Scientist: The target is an archaeal HTH asnC-type domain-containing protein: MNQRILKLLKMDGKMTYREIASKLRRSPSTVRDRIRRMEDYEVILGYAAIVNNEQMGMQADAIVLANLAENVTAKELRTLQEVDGVMEVLMVSGGKRVMVRLHAPDNRALDAIISNALAPLGLKDMDVRIVLESLMRFPGV

The starting nanobody, numbered sequentially along its chain, is: QLQLVESGGGLVQAGGSMRLSCAASRNIKNYNLGWHRQAPGKQRELVAKIASTITNYADSVKGRFTISRDNTKNTVYLQMNSLKVEDTAVYYCAAFGLRSLEWYWGQGTQVTVSS

The predicted pose of the binder on its target:
């Protein structure tokens, strides 16, 4: 049942307990208790709106691949969550081990984030790729 | 907004030591912090910066200067050792706001190194 609930929420995160229960032929209280348990155990990490950032004035969208200075750990990298415009930070395999997704109003603001937030934290040899078009925005799980 | 006030500058003999302090008007957790300096007739230059626990220094001061921060006191420090006459400058505290994406500057403190 939990996997069926998750499948519905992945398609529509605003589904009510009652709507889910109707589709699964279960009681709303059972669905609620399952969802709350999945939230408590971090099976569901959270809920968020998927926003068209270009319509909100964020005209610059970039992927940054970087090396790390030797003294930079995951603890330091997590501080990037406090930077306005940093949308995602991943440790990845390969030569450049960190990926940062950036949204900014324009290229000048993008450069300010790179120069004044990323570089000082120890991100080096940054390969900046401008996103020309977003073909699918729904985040996978 | 964030206000920065430097202190600790003054006159010091070459080879001496000095510690600069920068008091922030609010919590500095979400800021990258640094020290810049401007000698007479020269452009302002980066001296030291700190992001989280990661520090970086200009080559001219590496090994002699140490930047640190105390988030509980909202204060940034610059320990300057083995001072040289060429270190004479106005020293500015600087902060880059990770949320605002803006720079904030102090008024500066004079450091004069005499031979």
């Amino acid at each position: 049942m939990n996997q069926r609930i998750l499948k519905l929420l992945k398609m529509d995160g605003k589904m009510t307990y009652r709507e889910i229960a109707s589709k699964l032929r279960r009681s709303p209280s059972t669905v609620r208790d399952r969802i709350r348990r999945m939230e408590d155990y971090e099976v569901i990490l959270g809920y968020a709106a998927i926003v068209n950032n270009e319509q909100m004035g964020m005209q610059a969208d970039a992927i940054v691949l970087a090396n790390l200075a030797e003294n930079v750990t995951a603890k330091e990298l997590r501080t990037l969550q406090e930077v306005d415009g940093v949308m995602e930070v991943l440790m990845v395999s390969g030569g450049k081990r960190v990926m940062v997704r950036l949204h900014a109003p324009d290229n000048r603001a993008l450069d300010a984030i790179i120069s004044n937030a990323l570089a000082p934290l120890g991100l080096k040899d940054m390969d900046v790729r401008i996103v020309l078009e977003s073909l699918m925005r729904f985040p996978g799980v | 907004q964030l206000q920065l006030v430097e202190s600790g500058g003054g006159l010091v003999q070459a080879g001496g030591s000095m510690r600069l302090s920068c008091a922030a008007s609010r919590n500095i957790k979400n800021y990258n912090l640094g020290w810049h300096r401007q000698a007479p007739g020269k452009q302002r230059e980066l001296v030291a910066k700190i992001a989280s626990t990661i520090t970086n220094y200009a080559d001219s001061v590496k090994g002699r200067f140490t930047i640190s921060r105390d988030n509980t006191k909202n204060t940034v420090y610059l320990q300057m050792n083995s001072l040289k006459v060429e270190d004479t400058a106005v020293y500015y505290c600087a902060a880059f706001g990770l949320r605002s994406l803006e720079w904030y500057w102090g008024q500066g403190t004079q450091v004069t190194v005499s031979s």

Every structure and every effect on binding here comes from computation, not experiment.

In the first trial, what happens to binding in the nanobody's N30K/N32K/S52N variant?

Colleague: It is predicted to fall sharply. In the starting binder's CDR1, N30 rests against target E82 and N32 hydrogen-bonds to the backbone of target N116, while S52 in CDR2 grazes target E76, T79 and L121. The variant cannot be placed reliably, and no single change can take the blame. The starting design remains the current lead.

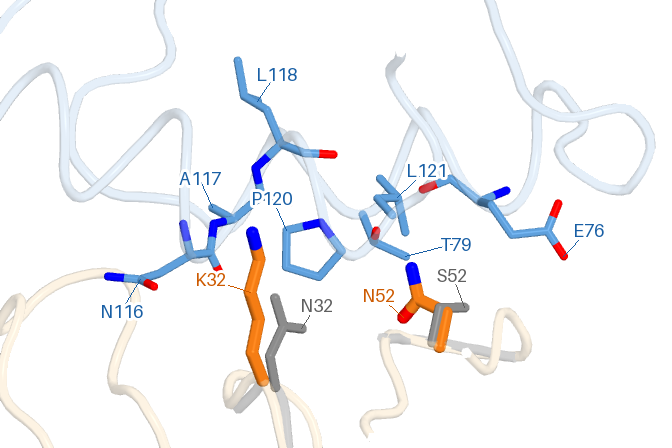
N32K and S52N are overlaid on the earlier pose near target E76, T79, N116 and P120, with old side chains gray, new ones orange and target residues blue. In every panel, a dashed line is a polar contact in that particular model; the text goes by what most predictions agree on, which may be fewer bonds.

Scientist: How does F96A/L98F/R99S compare with the current lead?

Colleague: It is expected to do far worse. These CDR3 residues all touch the target: F96 meets its N116, L98 its V83, D84 and A117, and R99 its E82. Two large side chains shrink while another grows, which could disrupt the whole patch, but there is no dependable bound structure to show how.

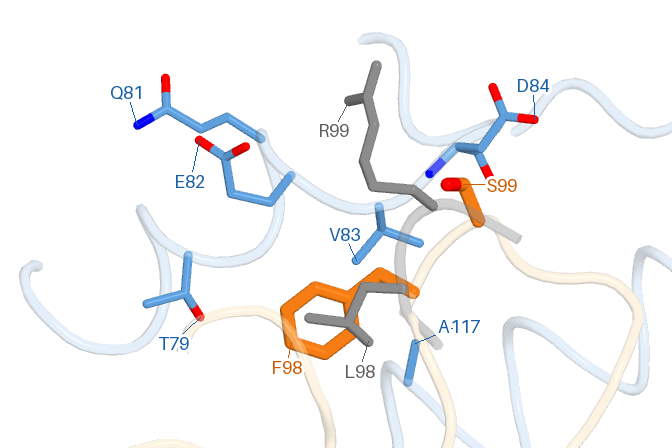
L98F and R99S are overlaid on the earlier pose near target E82, V83, D84 and A117.

Scientist: What's S52A likely to do to binding?

Colleague: Next to nothing, by prediction. Serine only brushes the target, and alanine settles against target T79. The hydroxyl seems dispensable, but the change is not kept.

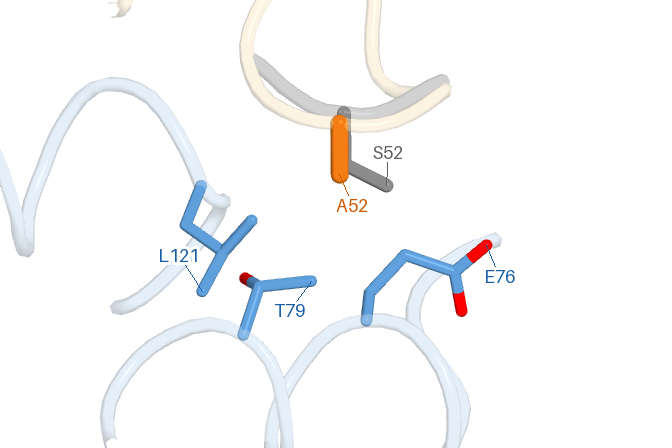
S52A is shown with target E76, T79 and L121.

Scientist: How does L98F alone affect how favourable binding is?

Colleague: Modelled binding becomes much less favourable. Leucine nestles against target V83 and A117, and its backbone hydrogen-bonds to that of target D84. Phenylalanine yields no trustworthy pose. Both are hydrophobic, so the trouble is presumably the ring's size or shape.

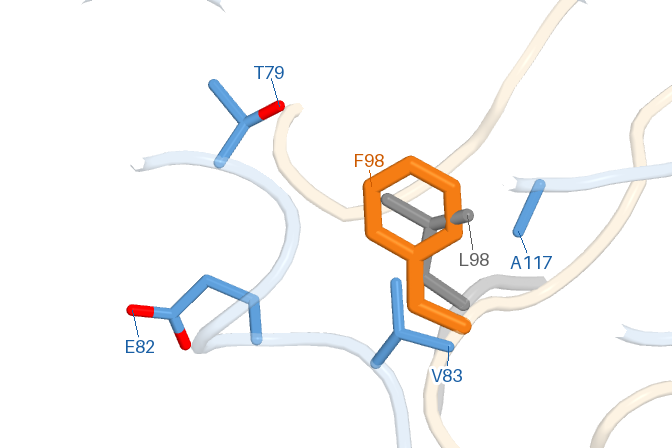
L98F is shown with target T79, E82, V83 and A117.

Scientist: What happens to binding with S52Q?

Colleague: It is predicted to drop steeply. Serine sits at the surface of the target helix carrying E76 and T79, where glutamine may be too long. That is an inference, since the variant's placement is uncertain.

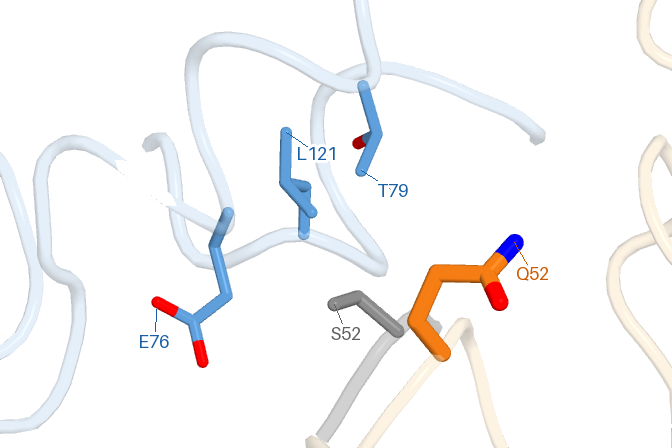
S52Q is shown with target E76, T79 and L121.

Scientist: How does N30H measure up against the current lead?

Colleague: It probably matches it. Histidine turns a simple contact with target E82 into a hydrogen bond, while binder L98 loses touch with target A117. The gain and loss may cancel.

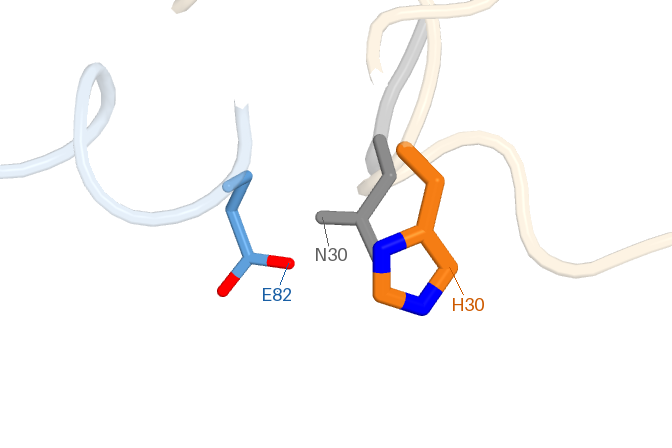
N30H is shown with target E82.

Scientist: What's N30K likely to do on its own?

Colleague: Predicted binding hardly moves. Lysine keeps the contact with target E82 and adds a salt bridge, but binder R99 loses its packing there and its hydrogen bond to that residue's backbone. The two positive side chains may compete for one partner. This also suggests that the first trial's drop involves N32K, S52N or the combination.

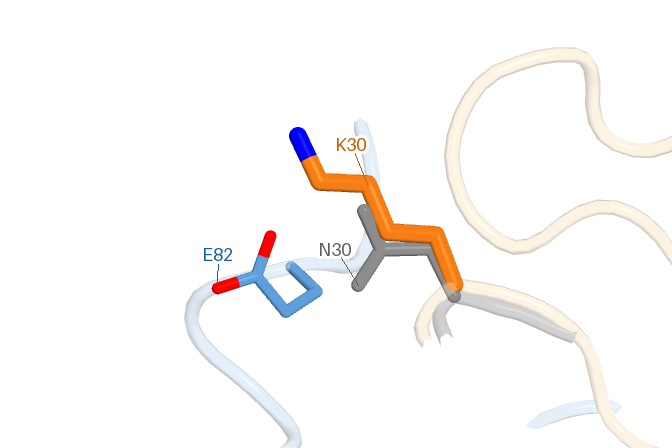
N30K is shown with target E82.

Scientist: Does N30L/S52A/T53S make binding more or less favourable?

Colleague: More favourable, as computed, and this variant becomes the current lead. Yet L30 still leans on target E82, A52 only skims the surface, and S53 hydrogen-bonds to target E76 as threonine does. Binder L98 and R99 even lose packing against target A117 and E82, respectively. The contacts don't explain the gain, and no one change can be credited.

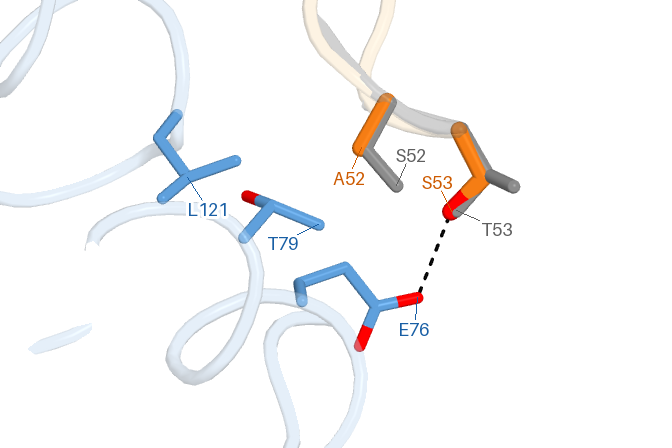
S52A and T53S are shown with target E76, T79 and L121.

Scientist: What happens to binding when N32V is added?

Colleague: It is predicted to rise, and the change is carried forward. Asparagine's hydrogen bond to the backbone of target N116 gives way to valine lying against target P120. A nonpolar side chain plausibly suits the proline ring and costs less to remove from water. CDR2 adjusts too: A52 now meets target K75 and E76, and S53 adds a backbone hydrogen bond to that glutamate. Binder I54 and L98 let go of target L121 and E82, respectively.

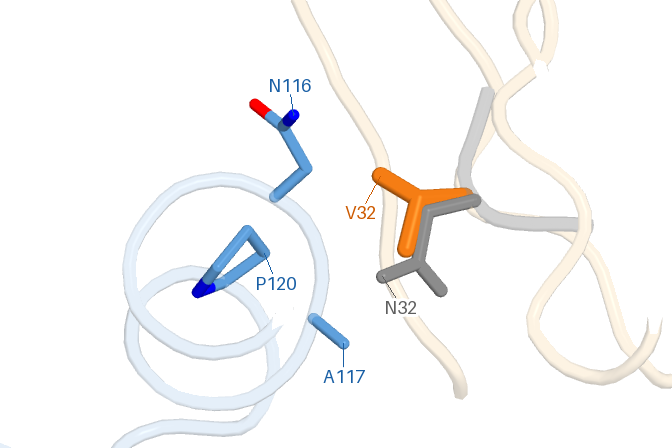
N32V is shown with target N116, A117 and P120.

Scientist: How does L30R/S53N/L98F fare against this lead?

Colleague: It is expected to fall far behind. R30 replaces leucine's packing with a salt bridge to target E82. N53 trades a hydrogen bond to target E76 for one to target K75, keeping the backbone bond. F98 retains leucine's contacts and also reaches target T79 and L121. These added contacts don't account for the loss. L98F is a suspect, given its earlier result alone, but it isn't isolated here.

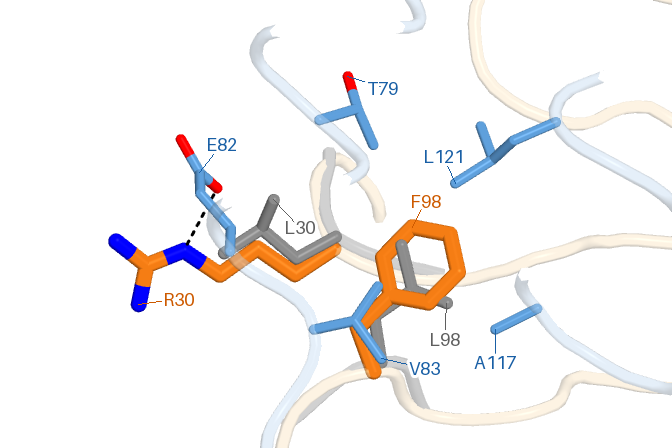
L98F and L30R are shown with target T79, E82, V83, A117 and L121.

Scientist: What's K49Y/A51F/W103D likely to do to binding?

Colleague: Weaken it greatly, according to the prediction. In the current lead, K49 and A51 of CDR2 lie against target P120, with A51 also touching target L121, and W103 of CDR3 covers target N116. The new rings might crowd the interface, and aspartate lacks tryptophan's broad surface. Without a reliable pose, these remain guesses.

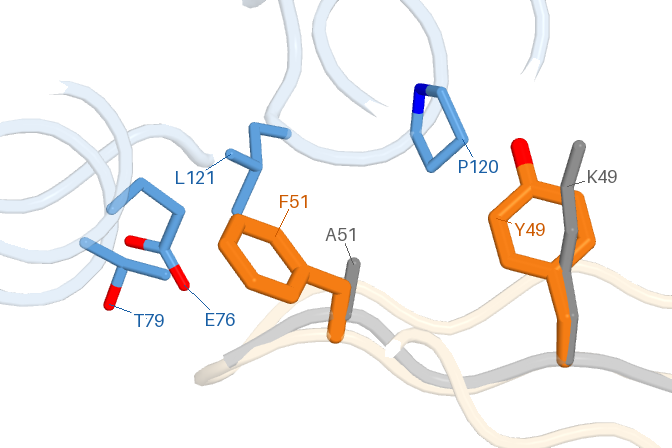
K49Y and A51F are overlaid on the earlier pose near target E76, T79, P120 and L121.

Scientist: How is the favourability of binding affected by A51F alone?

Colleague: It goes down a long way in the model. Alanine fits against target P120 and L121, whereas phenylalanine touches target A117 and L121. Binder A52 also loses target K75, and binder S53 its backbone hydrogen bond to target E76. The ring seems to push CDR2 out of its close fit, which could be enough to explain the previous trial.

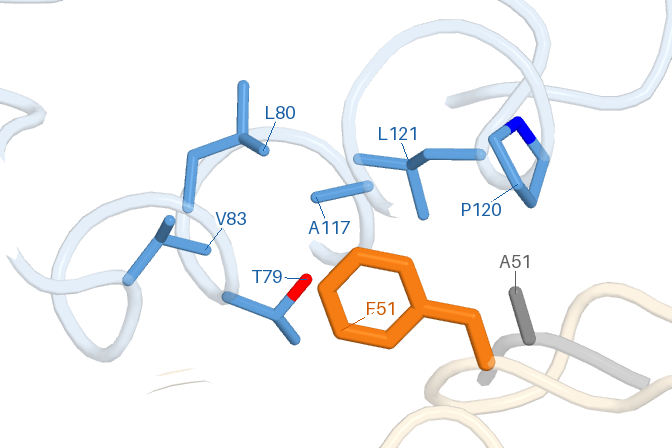
A51F is shown with target T79, A117, P120 and L121.

Scientist: What happens to binding if A52S restores the serine?

Colleague: It is predicted to stay put. Alanine touches target K75 and E76, while serine gives up the lysine and adds a hydrogen bond to the glutamate. Either small residue appears to fit, and the current lead keeps alanine.

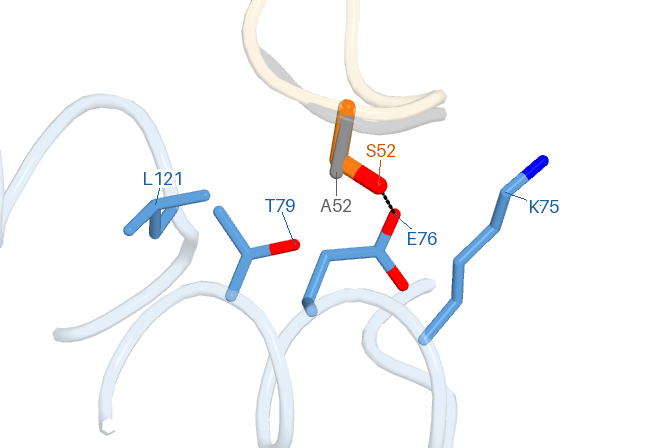
A52S is shown with target K75, E76, T79 and L121.

Scientist: And how does A52Y compare with the current lead?

Colleague: It is expected to underperform badly. Tyrosine keeps alanine's contacts with target K75 and E76 and adds target T79, so the contacts alone give no reason. Together with the glutamine result, though, it suggests there is little room against this helix.

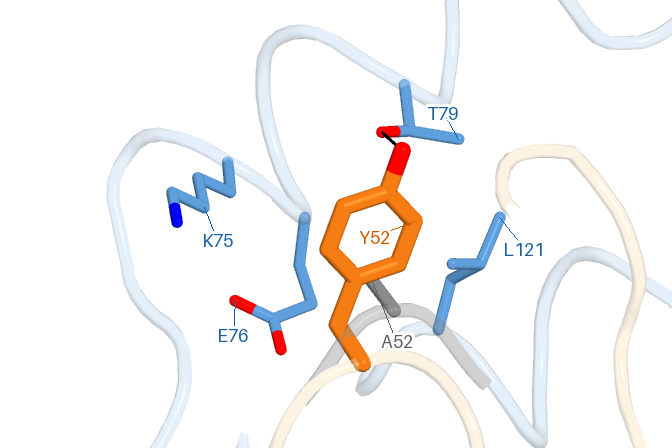
A52Y is shown with target K75, E76, T79 and L121.

Scientist: What's K49N likely to do to binding?

Colleague: It is predicted to enhance it, and the change joins the current lead. Lysine presses against target P120, which the shorter asparagine scarcely reaches. No new contact explains the gain. Perhaps it helps to remove a charge from beside a nonpolar surface.

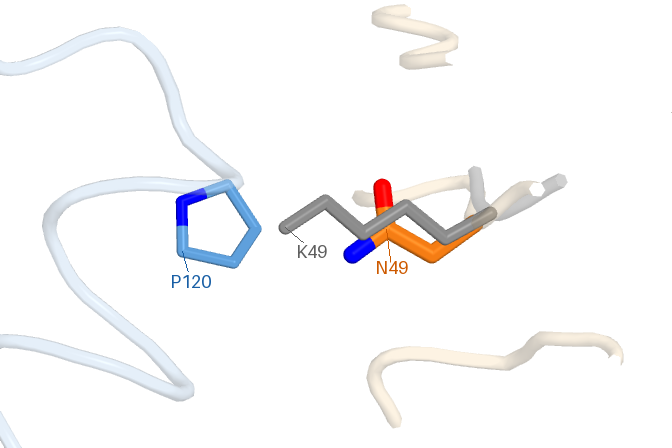
K49N is shown with target P120.

Scientist: Does N49Y alter how favourable binding is?

Colleague: Computed binding is about the same, so asparagine stays. Tyrosine restores close contact with target P120 without a clear benefit. Since two very different neutral residues do similarly well, losing lysine probably matters more than touching the proline.

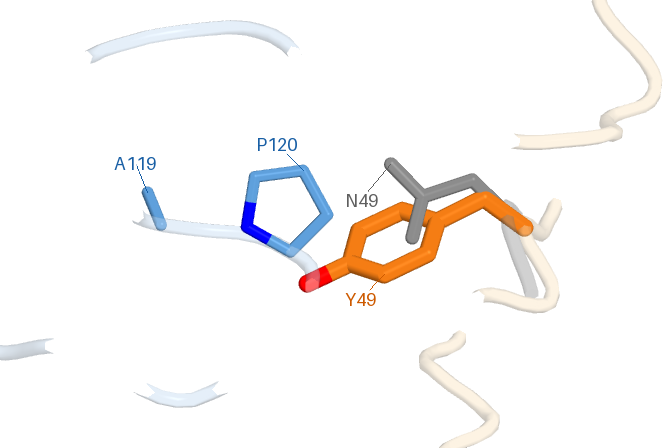
N49Y is shown with target A119 and P120.

Scientist: Which design comes out best overall?

Colleague: The one carrying N30L/N32V/K49N/S52A/T53S, which has a confidently modelled interface and is predicted to bind far better than the start: QLQLVESGGGLVQAGGSMRLSCAASRNIKLYVLGWHRQAPGKQRELVANIAASITNYADSVKGRFTISRDNTKNTVYLQMNSLKVEDTAVYYCAAFGLRSLEWYWGQGTQVTVSS

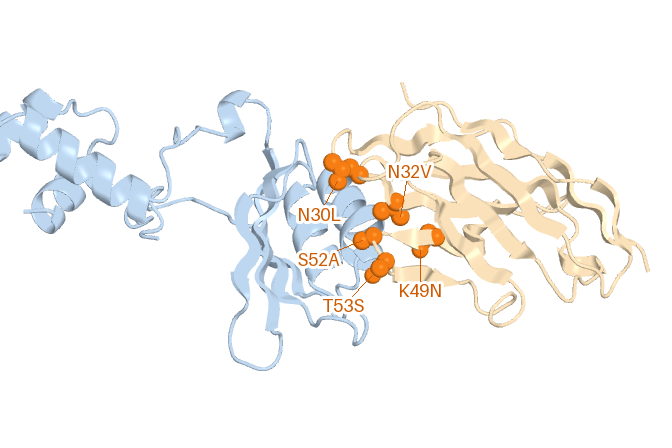
The final complex is shown with the target pale blue, the binder pale orange and the side chains changed by N30L/N32V/K49N/S52A/T53S as orange spheres.

Scientist: So what does this target want from a binder?

Colleague: The predictions favor a compact CDR2: alanine at 51 against target P120 and L121, alanine or serine at 52, and S53 hydrogen-bonding to target E76, with I54 resting on target N71, V72 and E76. Near target P120, they favor nonpolar valine at binder position 32, and neutral asparagine or tyrosine over lysine at 49. Binder position 30, beside target E82, accepts varied side chains, with no clear reward for a salt bridge.

CDR3 holds the rest. L98 fits against target V83 and A117 and pairs with the backbone of target D84, R99 forms a salt bridge with target E82, L101 touches target D84 and I113, and aromatic F96 and W103 cover target N116. Of these, only L98 is tested alone.

The changes to avoid, on these predictions, are phenylalanine at binder positions 51 and 98 and long or bulky residues at 52, even where they add contacts.